Reshaping a nanobody against an acylphosphatase

The target is an acylphosphatase from Anaerolineae: MADENSSRASIHIRVWGCVQGVGFRAYVAQKASLLGINGNVEHDQVETHAEGNREALETFLVEVKKGPSASNVTEDKVEWGVFRGEFKRFRVRWF

The starting binder is a nanobody: QVQLQESGGGLVQAGGSLRLSCTTSGLTFSTYVMSWFRQAPGEEREFVGAISTSGKDTDYADSVKGRFTISRDNAKNTFYLQMNSLKTEDTAVYYCAAEDDDEDSTGPYQDYWGQGTQVTVSS

The predicted pose of the binder on its target:
């Protein structure tokens, strides 16, 4: 049985580095929307909370660690969790 | 039925200024977070700045901080970008975008996009 079989999950991703002022939050939100993932992203660090299909979240994590071309992610912290259905869409916390 | 229409683009000399407007219809403007993005040829679309529903809070990309100012007039359903001290690097198509601030809404990250207005900065 593959680890991606139908289970849904949540993920908490924090990234550090040259990640401020480079449109990182907008980048994350665009990737989440394309992958059908709900959650939010905030300015600090950058910090992301997301839920959805496990396989989609694995792809999402790769994209978040990569970041937009103007960024340089030097450190990340990733915590997986259970799906709770807490989010109706993906949102940016601008403020 | 929702429309976002940018205007005010054009050709300007480096060091000059332009003011872009984004007029909106078919939405309850005061409940949307508004953003400006830009895209130069061969580049990915780049975040410029965002403003809260009330107009109280703003955020800007570092490349434009101190030179660009965003504002909104909720009575006129209009969102603005004042661009000062323009550089050739600011040449791009500029887009406005709207994101519903309603916690119960669903949809893509940016709910609506304008069609863009060209800004060209010559040296």
């Amino acid at each position: 049985m593959a680890d991606e079989n139908s289970s849904r999950a949540s993920i908490h991703i924090r990234v550090w580095g040259c990640v401020q002022g480079v449109g990182f939050r907008a980048y994350v939100a665009q990737k989440a929307s394309l992958l059908g993932i709900n959650g939010n992203v905030e300015h600090d660090q950058v910090e992301t909370h997301a839920e959805g299909n496990r396989e989609a979240l694995e792809t999402f994590l790769v994209e978040v660690k990569k970041g937009p071309s103007a960024s340089n992610v030097t450190e990340d912290k990733v915590e997986w969790g259970v799906f709770r259905g807490e989010f109706k869409r993906f949102r940016v916390r601008w403020f | 039925q929702v429309q976002l229409q940018e205007s005010g683009g054009g050709l300007v000399q480096a060091g000059g200024s332009l003011r872009l407007s984004c007029t909106t219809s078919g939405l309850t403007f005061s409940t949307y977070v508004m953003s400006w993005f830009r895209q130069a040829p061969g580049e990915e679309r780049e975040f410029v700045g965002a403003i809260s529903t009330s107009g109280k809070d703003t955020d800007y990309a570092d490349s434009v901080k101190g030179r660009f100012t965003i504002s909104r007039d909720n009575a006129k359903n209009t969102f603005y970008l004042q661009m000062n001290s323009l550089k050739t690097e600011d040449t791009a198509v500029y887009y406005c975008a709207a994101e519903d601030d309603d916690e119960d809404s669903t949809g893509p990250y940016q709910d609506y996009w304008g069609q863009g207005t060209q800004v060209t900065v010559s040296s």

The target site joins a helix bearing Ala26, Ala29, Gln30 and Ser33 to a tail with basic Lys88, Arg89 and Arg91 and aromatic Trp94 and Phe95. The binder's CDR2 loop faces the aromatics, while CDR3 follows the basic stretch. All structures and binding effects here are computed, not measured. Numbering is sequential along each chain, and every mutation is in the binder, made on the best version so far, the working design.

In CDR3, Pro108 has a backbone hydrogen bond with target Arg89, and Tyr109 lies against target Ala29, Gln30 and Val92. Is changing Pro108 to Gly and Tyr109 to Thr harmful or helpful? Harmful, the prediction says. Gly108 keeps the bond, but Thr109 loses the tyrosine's backbone bonds to target Ser33 and Arg89. Glycine may also loosen the loop; either mutation could be responsible.

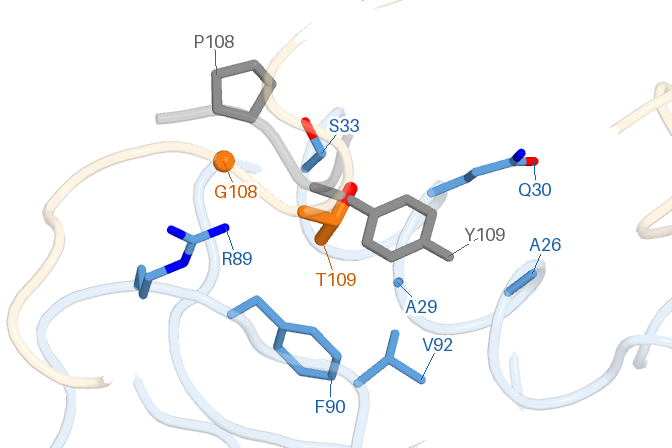
Pro108 to Gly and Tyr109 to Thr near target Ala29, Gln30 and Arg89, with old side chains gray, new ones orange and target residues blue. These views use one predicted model apiece and draw its polar contacts as dashes; the text follows the consensus of the predictions, so the two can differ.

Ser105 hydrogen-bonds to target Arg89 and Arg91. What does Ser105 to Asp do to predicted affinity? Lowers it. Asp105 forms a salt bridge with Arg91 but gives up Arg89, so a neutral hydroxyl serving both may fit better.

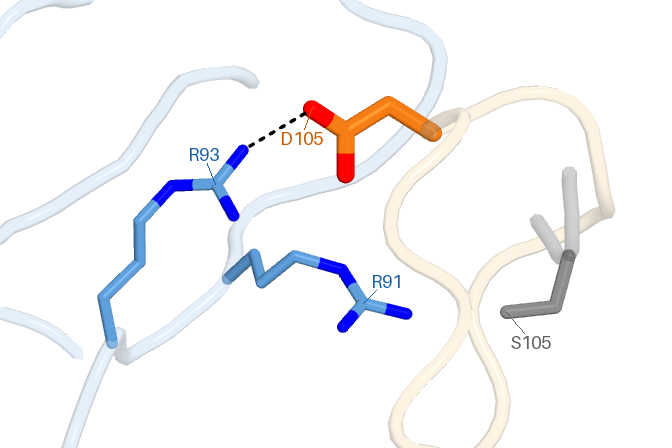
Ser105 to Asp beside target Arg91 and Arg93, with the old binder laid onto the new pose.

Asp59 makes a salt bridge with target Arg25, and Asp100 a backbone bond with target Arg91. Weaker or stronger: the binder with Asp59 to Val and Asp100 to Asn? Stronger, as modelled, and this becomes the working design. Val59 trades the bridge for contact with target Trp94, while Asn100 keeps its bond. Covering an aromatic ring may be worth more than the charge pair, though neither mutation is tried alone.

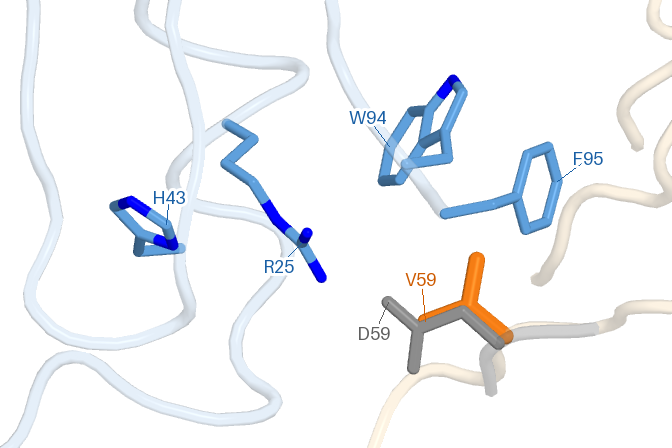
Asp59 to Val with target Arg25, Trp94 and Phe95.

Thr106 rests against target Lys88. What does Thr106 to Trp do to the computed strength of the complex? Weakens it greatly. Trp106 still meets Lys88, but binder Asn100 and Glu103 lose their links to target Arg91 and Arg93, suggesting that the bulk displaces the loop.

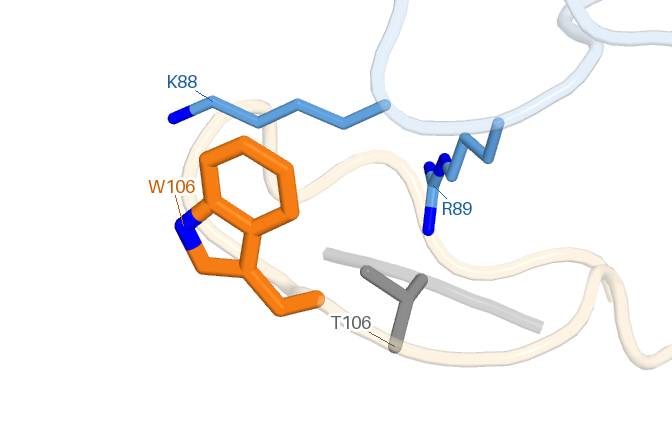
Thr106 to Trp beside target Lys88 and Arg89.

Ala50, in CDR2, touches target Trp94. Does predicted binding get worse or better with Ala50 to Leu plus Thr106 to Gln, again beside Lys88? Much worse. Leu50 reaches target Phe95 too, but binder Val33 loses that ring and Gln106 only grazes Lys88. The blame cannot be divided.

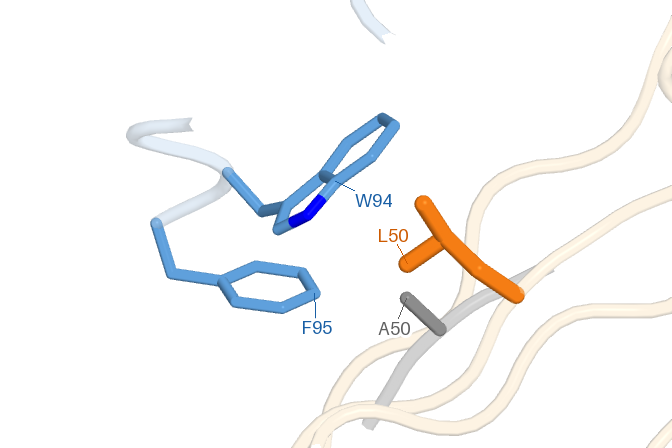
Ala50 to Leu beside target Trp94 and Phe95.

Is Thr106 to Ser, at the same Lys88 contact, harmful or helpful? Neither, in the model, so threonine stays. Serine keeps the contact, suggesting that the methyl group is dispensable and a small side chain suffices.

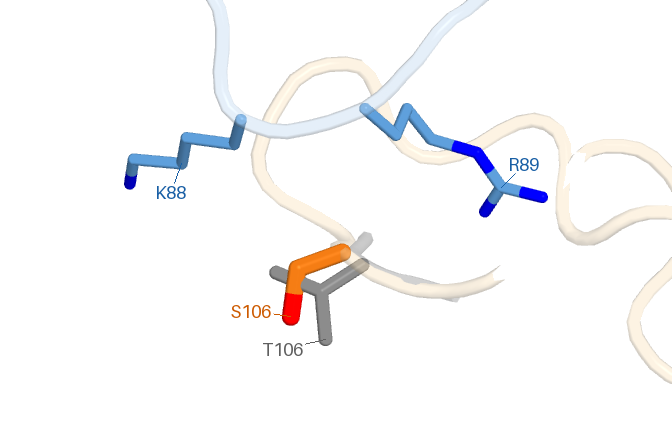
Thr106 to Ser beside target Lys88 and Arg89.

Ser52 lies against target Phe95. What does Ser52 to Phe do to expected affinity? Lowers it sharply. The variant cannot be placed reliably on the target. Aromatic rings often pair well, but there may be no room for one here.

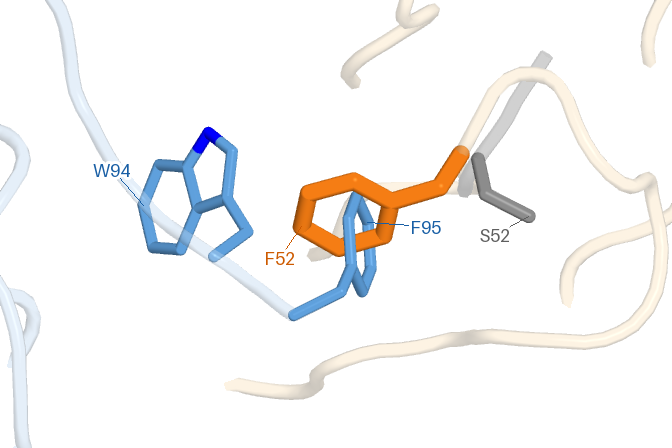
Ser52 to Phe near target Trp94 and Phe95, with the variant laid onto the earlier design's pose.

Tyr109 now touches target Ala26, Ala29, Gln30 and Val92. Weaker or stronger: the binder with Tyr109 to Ala? Stronger, by prediction, and the mutation is kept. Ala109 touches Ala29, retains a backbone bond to target Ser33 and adds one to Arg89, while binder Glu99 regains a hydrogen bond to Trp94. Backbone placement may matter more here than a large ring, which fits the earlier threonine variant losing those backbone bonds.

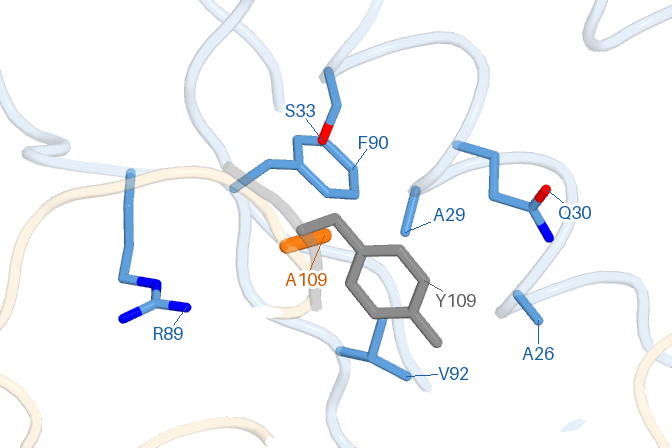
Tyr109 to Ala among target Ala26, Ala29, Gln30, Ser33 and Arg89.

Ala50 still touches target Trp94, and Asp102 has a backbone bond with target Arg91. What do Ala50 to Phe and Asp102 to Gln do to the modelled complex? Weaken it. Phe50 meets both target aromatics and Gln102 keeps the bond, but binder Val33 and Ser52 leave Phe95. Either this rearrangement or the lost negative charge could be the cost.

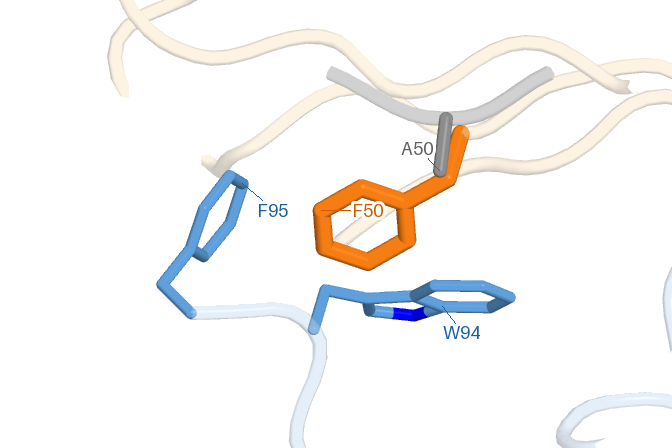
Ala50 to Phe beside target Trp94 and Phe95.

Gly107 brushes target Lys88, Arg89 and Phe90. Does predicted binding get worse or better with Gly107 to Tyr? Far worse. The tyrosine only skims Arg89, and binder Ser105 loses its bond to Arg91. The loop may need a backbone shape that glycine adopts easily.

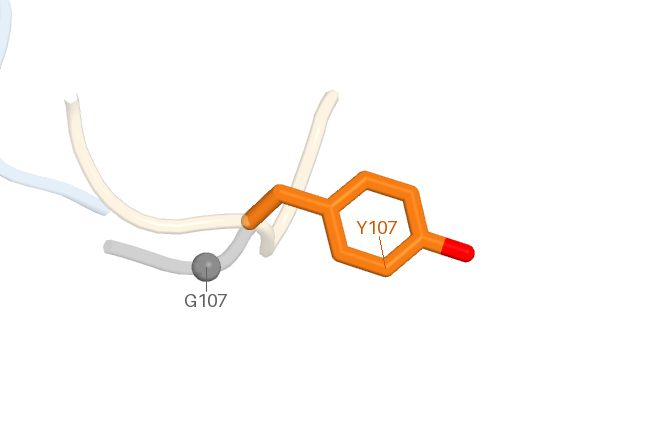
Gly107 to Tyr, with no target residue close enough to be drawn.

Glu99 hydrogen-bonds to target Trp94. Is Glu99 to Phe harmful or helpful? Very harmful, as computed. Phe99 lies against Trp94, but binder Ser105 loses its bonds to both Arg89 and Arg91. An acid probably suits this arginine-rich neighborhood better than a nonpolar ring.

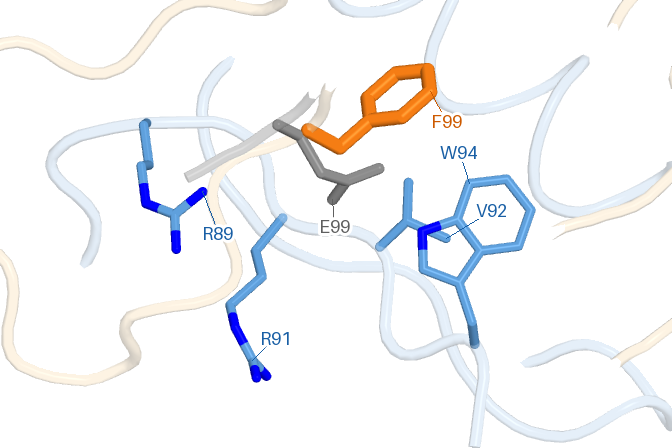
Glu99 to Phe among target Arg89, Arg91, Val92 and Trp94.

What does Ala50 to Ile, alone at the target Trp94 contact, do to predicted affinity? Lowers it. Ile50 adds contact with Phe95, while binder Val33 loses that ring and Glu99 loses its bond to Trp94. Simply reaching both aromatics seems insufficient.

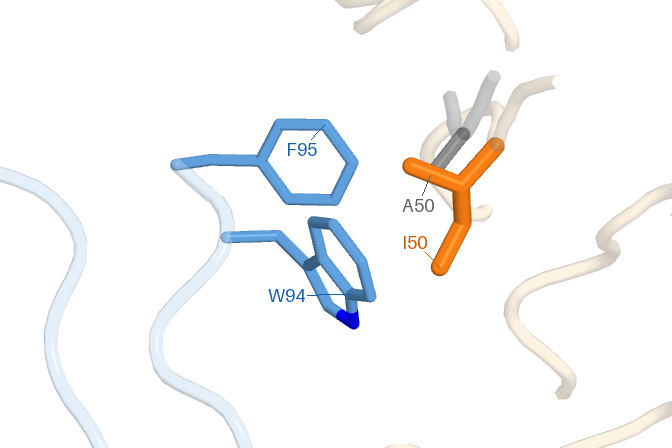
Ala50 to Ile beside target Trp94 and Phe95.

Asp111 forms a salt bridge with target Arg89. Weaker or stronger: the binder with Asp111 to Ala and, next to target Trp94, Ala50 to Glu? Predicted to be far weaker, with no dependable binding arrangement. Burying a charge against aromatics is a plausible cause, but the pair does not isolate it.

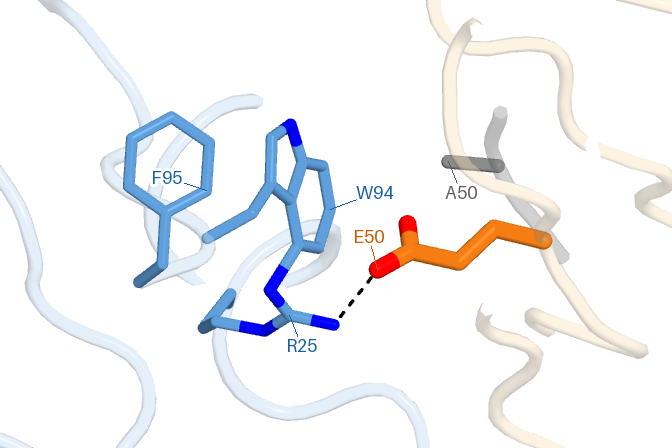
Ala50 to Glu near target Arg25, Trp94 and Phe95.

What does Ser52 to Thr, at the target Phe95 contact, do to the computed strength of the complex? Weakens it. Thr52 keeps the contact, but binder Phe47 leaves target Gly23. Taken with the phenylalanine result, this suggests little spare room.

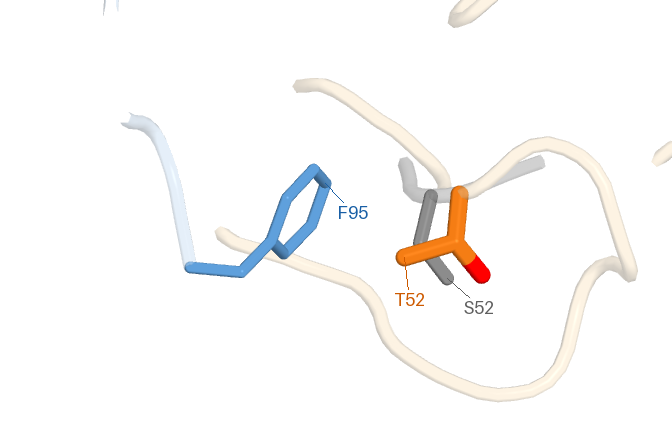
Ser52 to Thr beside target Phe95.

Does predicted binding get worse or better with Asp111 to Ser, at the bridge to target Arg89? Neither, and aspartate stays. Ser111 hardly reaches Arg89, but new backbone bonds from binder Asn100 and Gly107 to target Arg89 and Phe90 may compensate. The bridge appears dispensable.

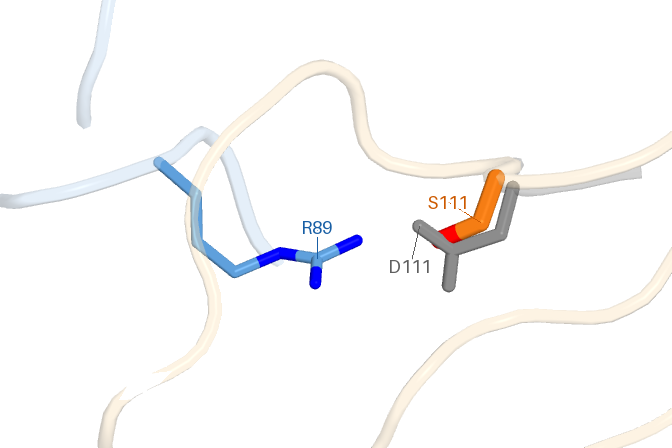
Asp111 to Ser beside target Arg89.

Asp104 makes only glancing contact with target Lys88. Is Asp104 to Glu harmful or helpful? Neither, by prediction, so it is not kept. The longer acid forms a salt bridge with Lys88, but such pairs often earn little when exposed to water.

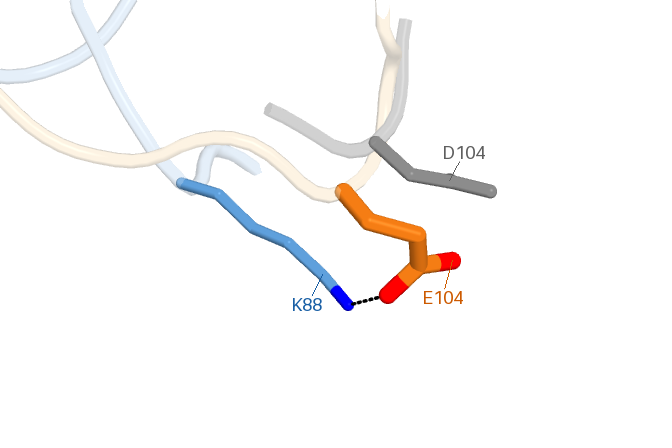
Asp104 to Glu beside target Lys88.

What does Ala50 to Trp, against target Trp94, do to predicted affinity? Raises it, and this variant becomes the working design. Trp50 touches both Trp94 and Phe95, binder Val59 gains Phe95, and Glu99 swaps its Trp94 bond for a salt bridge with Arg91. Isoleucine gives much the same contacts, so they do not explain the difference; the broad indole ring may cover the aromatics more closely.

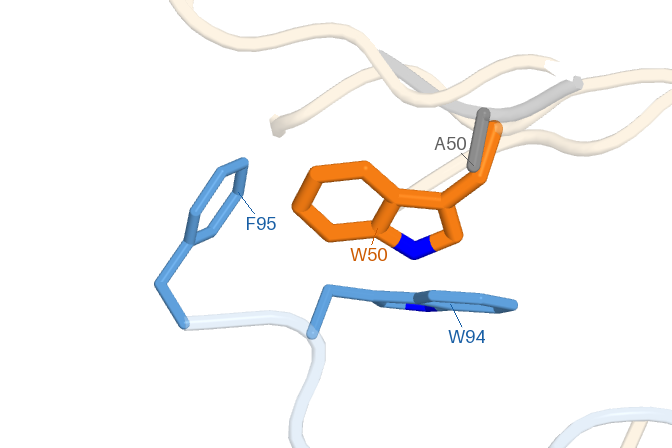
Ala50 to Trp beside target Trp94 and Phe95.

Asp101 sits at the edge of target Arg91. Weaker or stronger: the binder with Asp101 to Ile? Much weaker, in the model, which finds no convincing placement. So light a contact does not explain this; aspartate may support the loop's shape or its attraction to the basic tail.

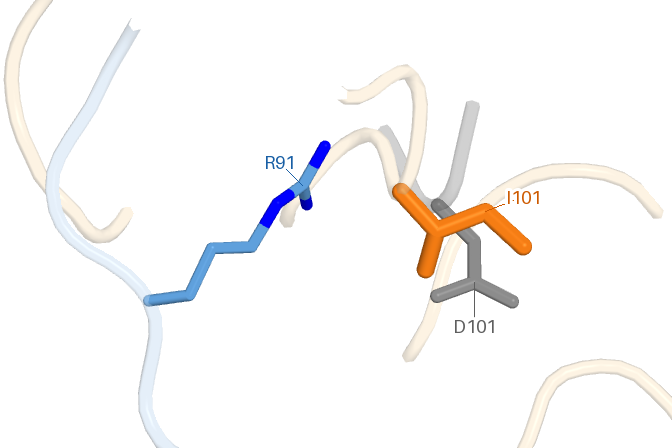
Asp101 to Ile near target Arg91, with the variant laid onto the earlier design's pose.

The best design carries Ala50 to Trp, Asp59 to Val, Asp100 to Asn and Tyr109 to Ala, and is predicted to bind far better than the start, with a confidently modelled interface: QVQLQESGGGLVQAGGSLRLSCTTSGLTFSTYVMSWFRQAPGEEREFVGWISTSGKDTVYADSVKGRFTISRDNAKNTFYLQMNSLKTEDTAVYYCAAENDDEDSTGPAQDYWGQGTQVTVSS

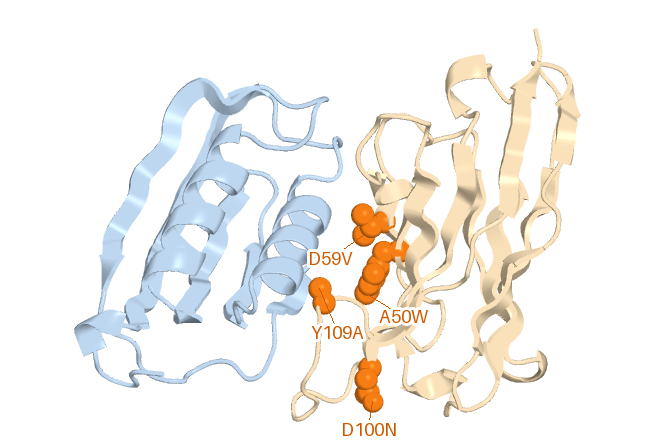
The final complex, with the target pale blue, the binder pale orange and side chains that differ from the start as orange spheres.

For this target, the predictions favor covering Trp94 and Phe95 with binder Trp50 and Val59, while Ser52 stays small. Against the target helix, they favor Ala109 beside the framework's Phe37 and Phe47. Along target Lys88, Arg89 and Arg91, they favor a CDR3 held by backbone hydrogen bonds, with acidic Glu99 and Asp101, neutral Ser105, a small residue at 106 and Gly107. They disfavor bulk at binder positions 52, 106 and 107, nonpolar replacements at 99 and 101, and isoleucine at 50. Adding a salt bridge at 104 or 105 brings no predicted gain.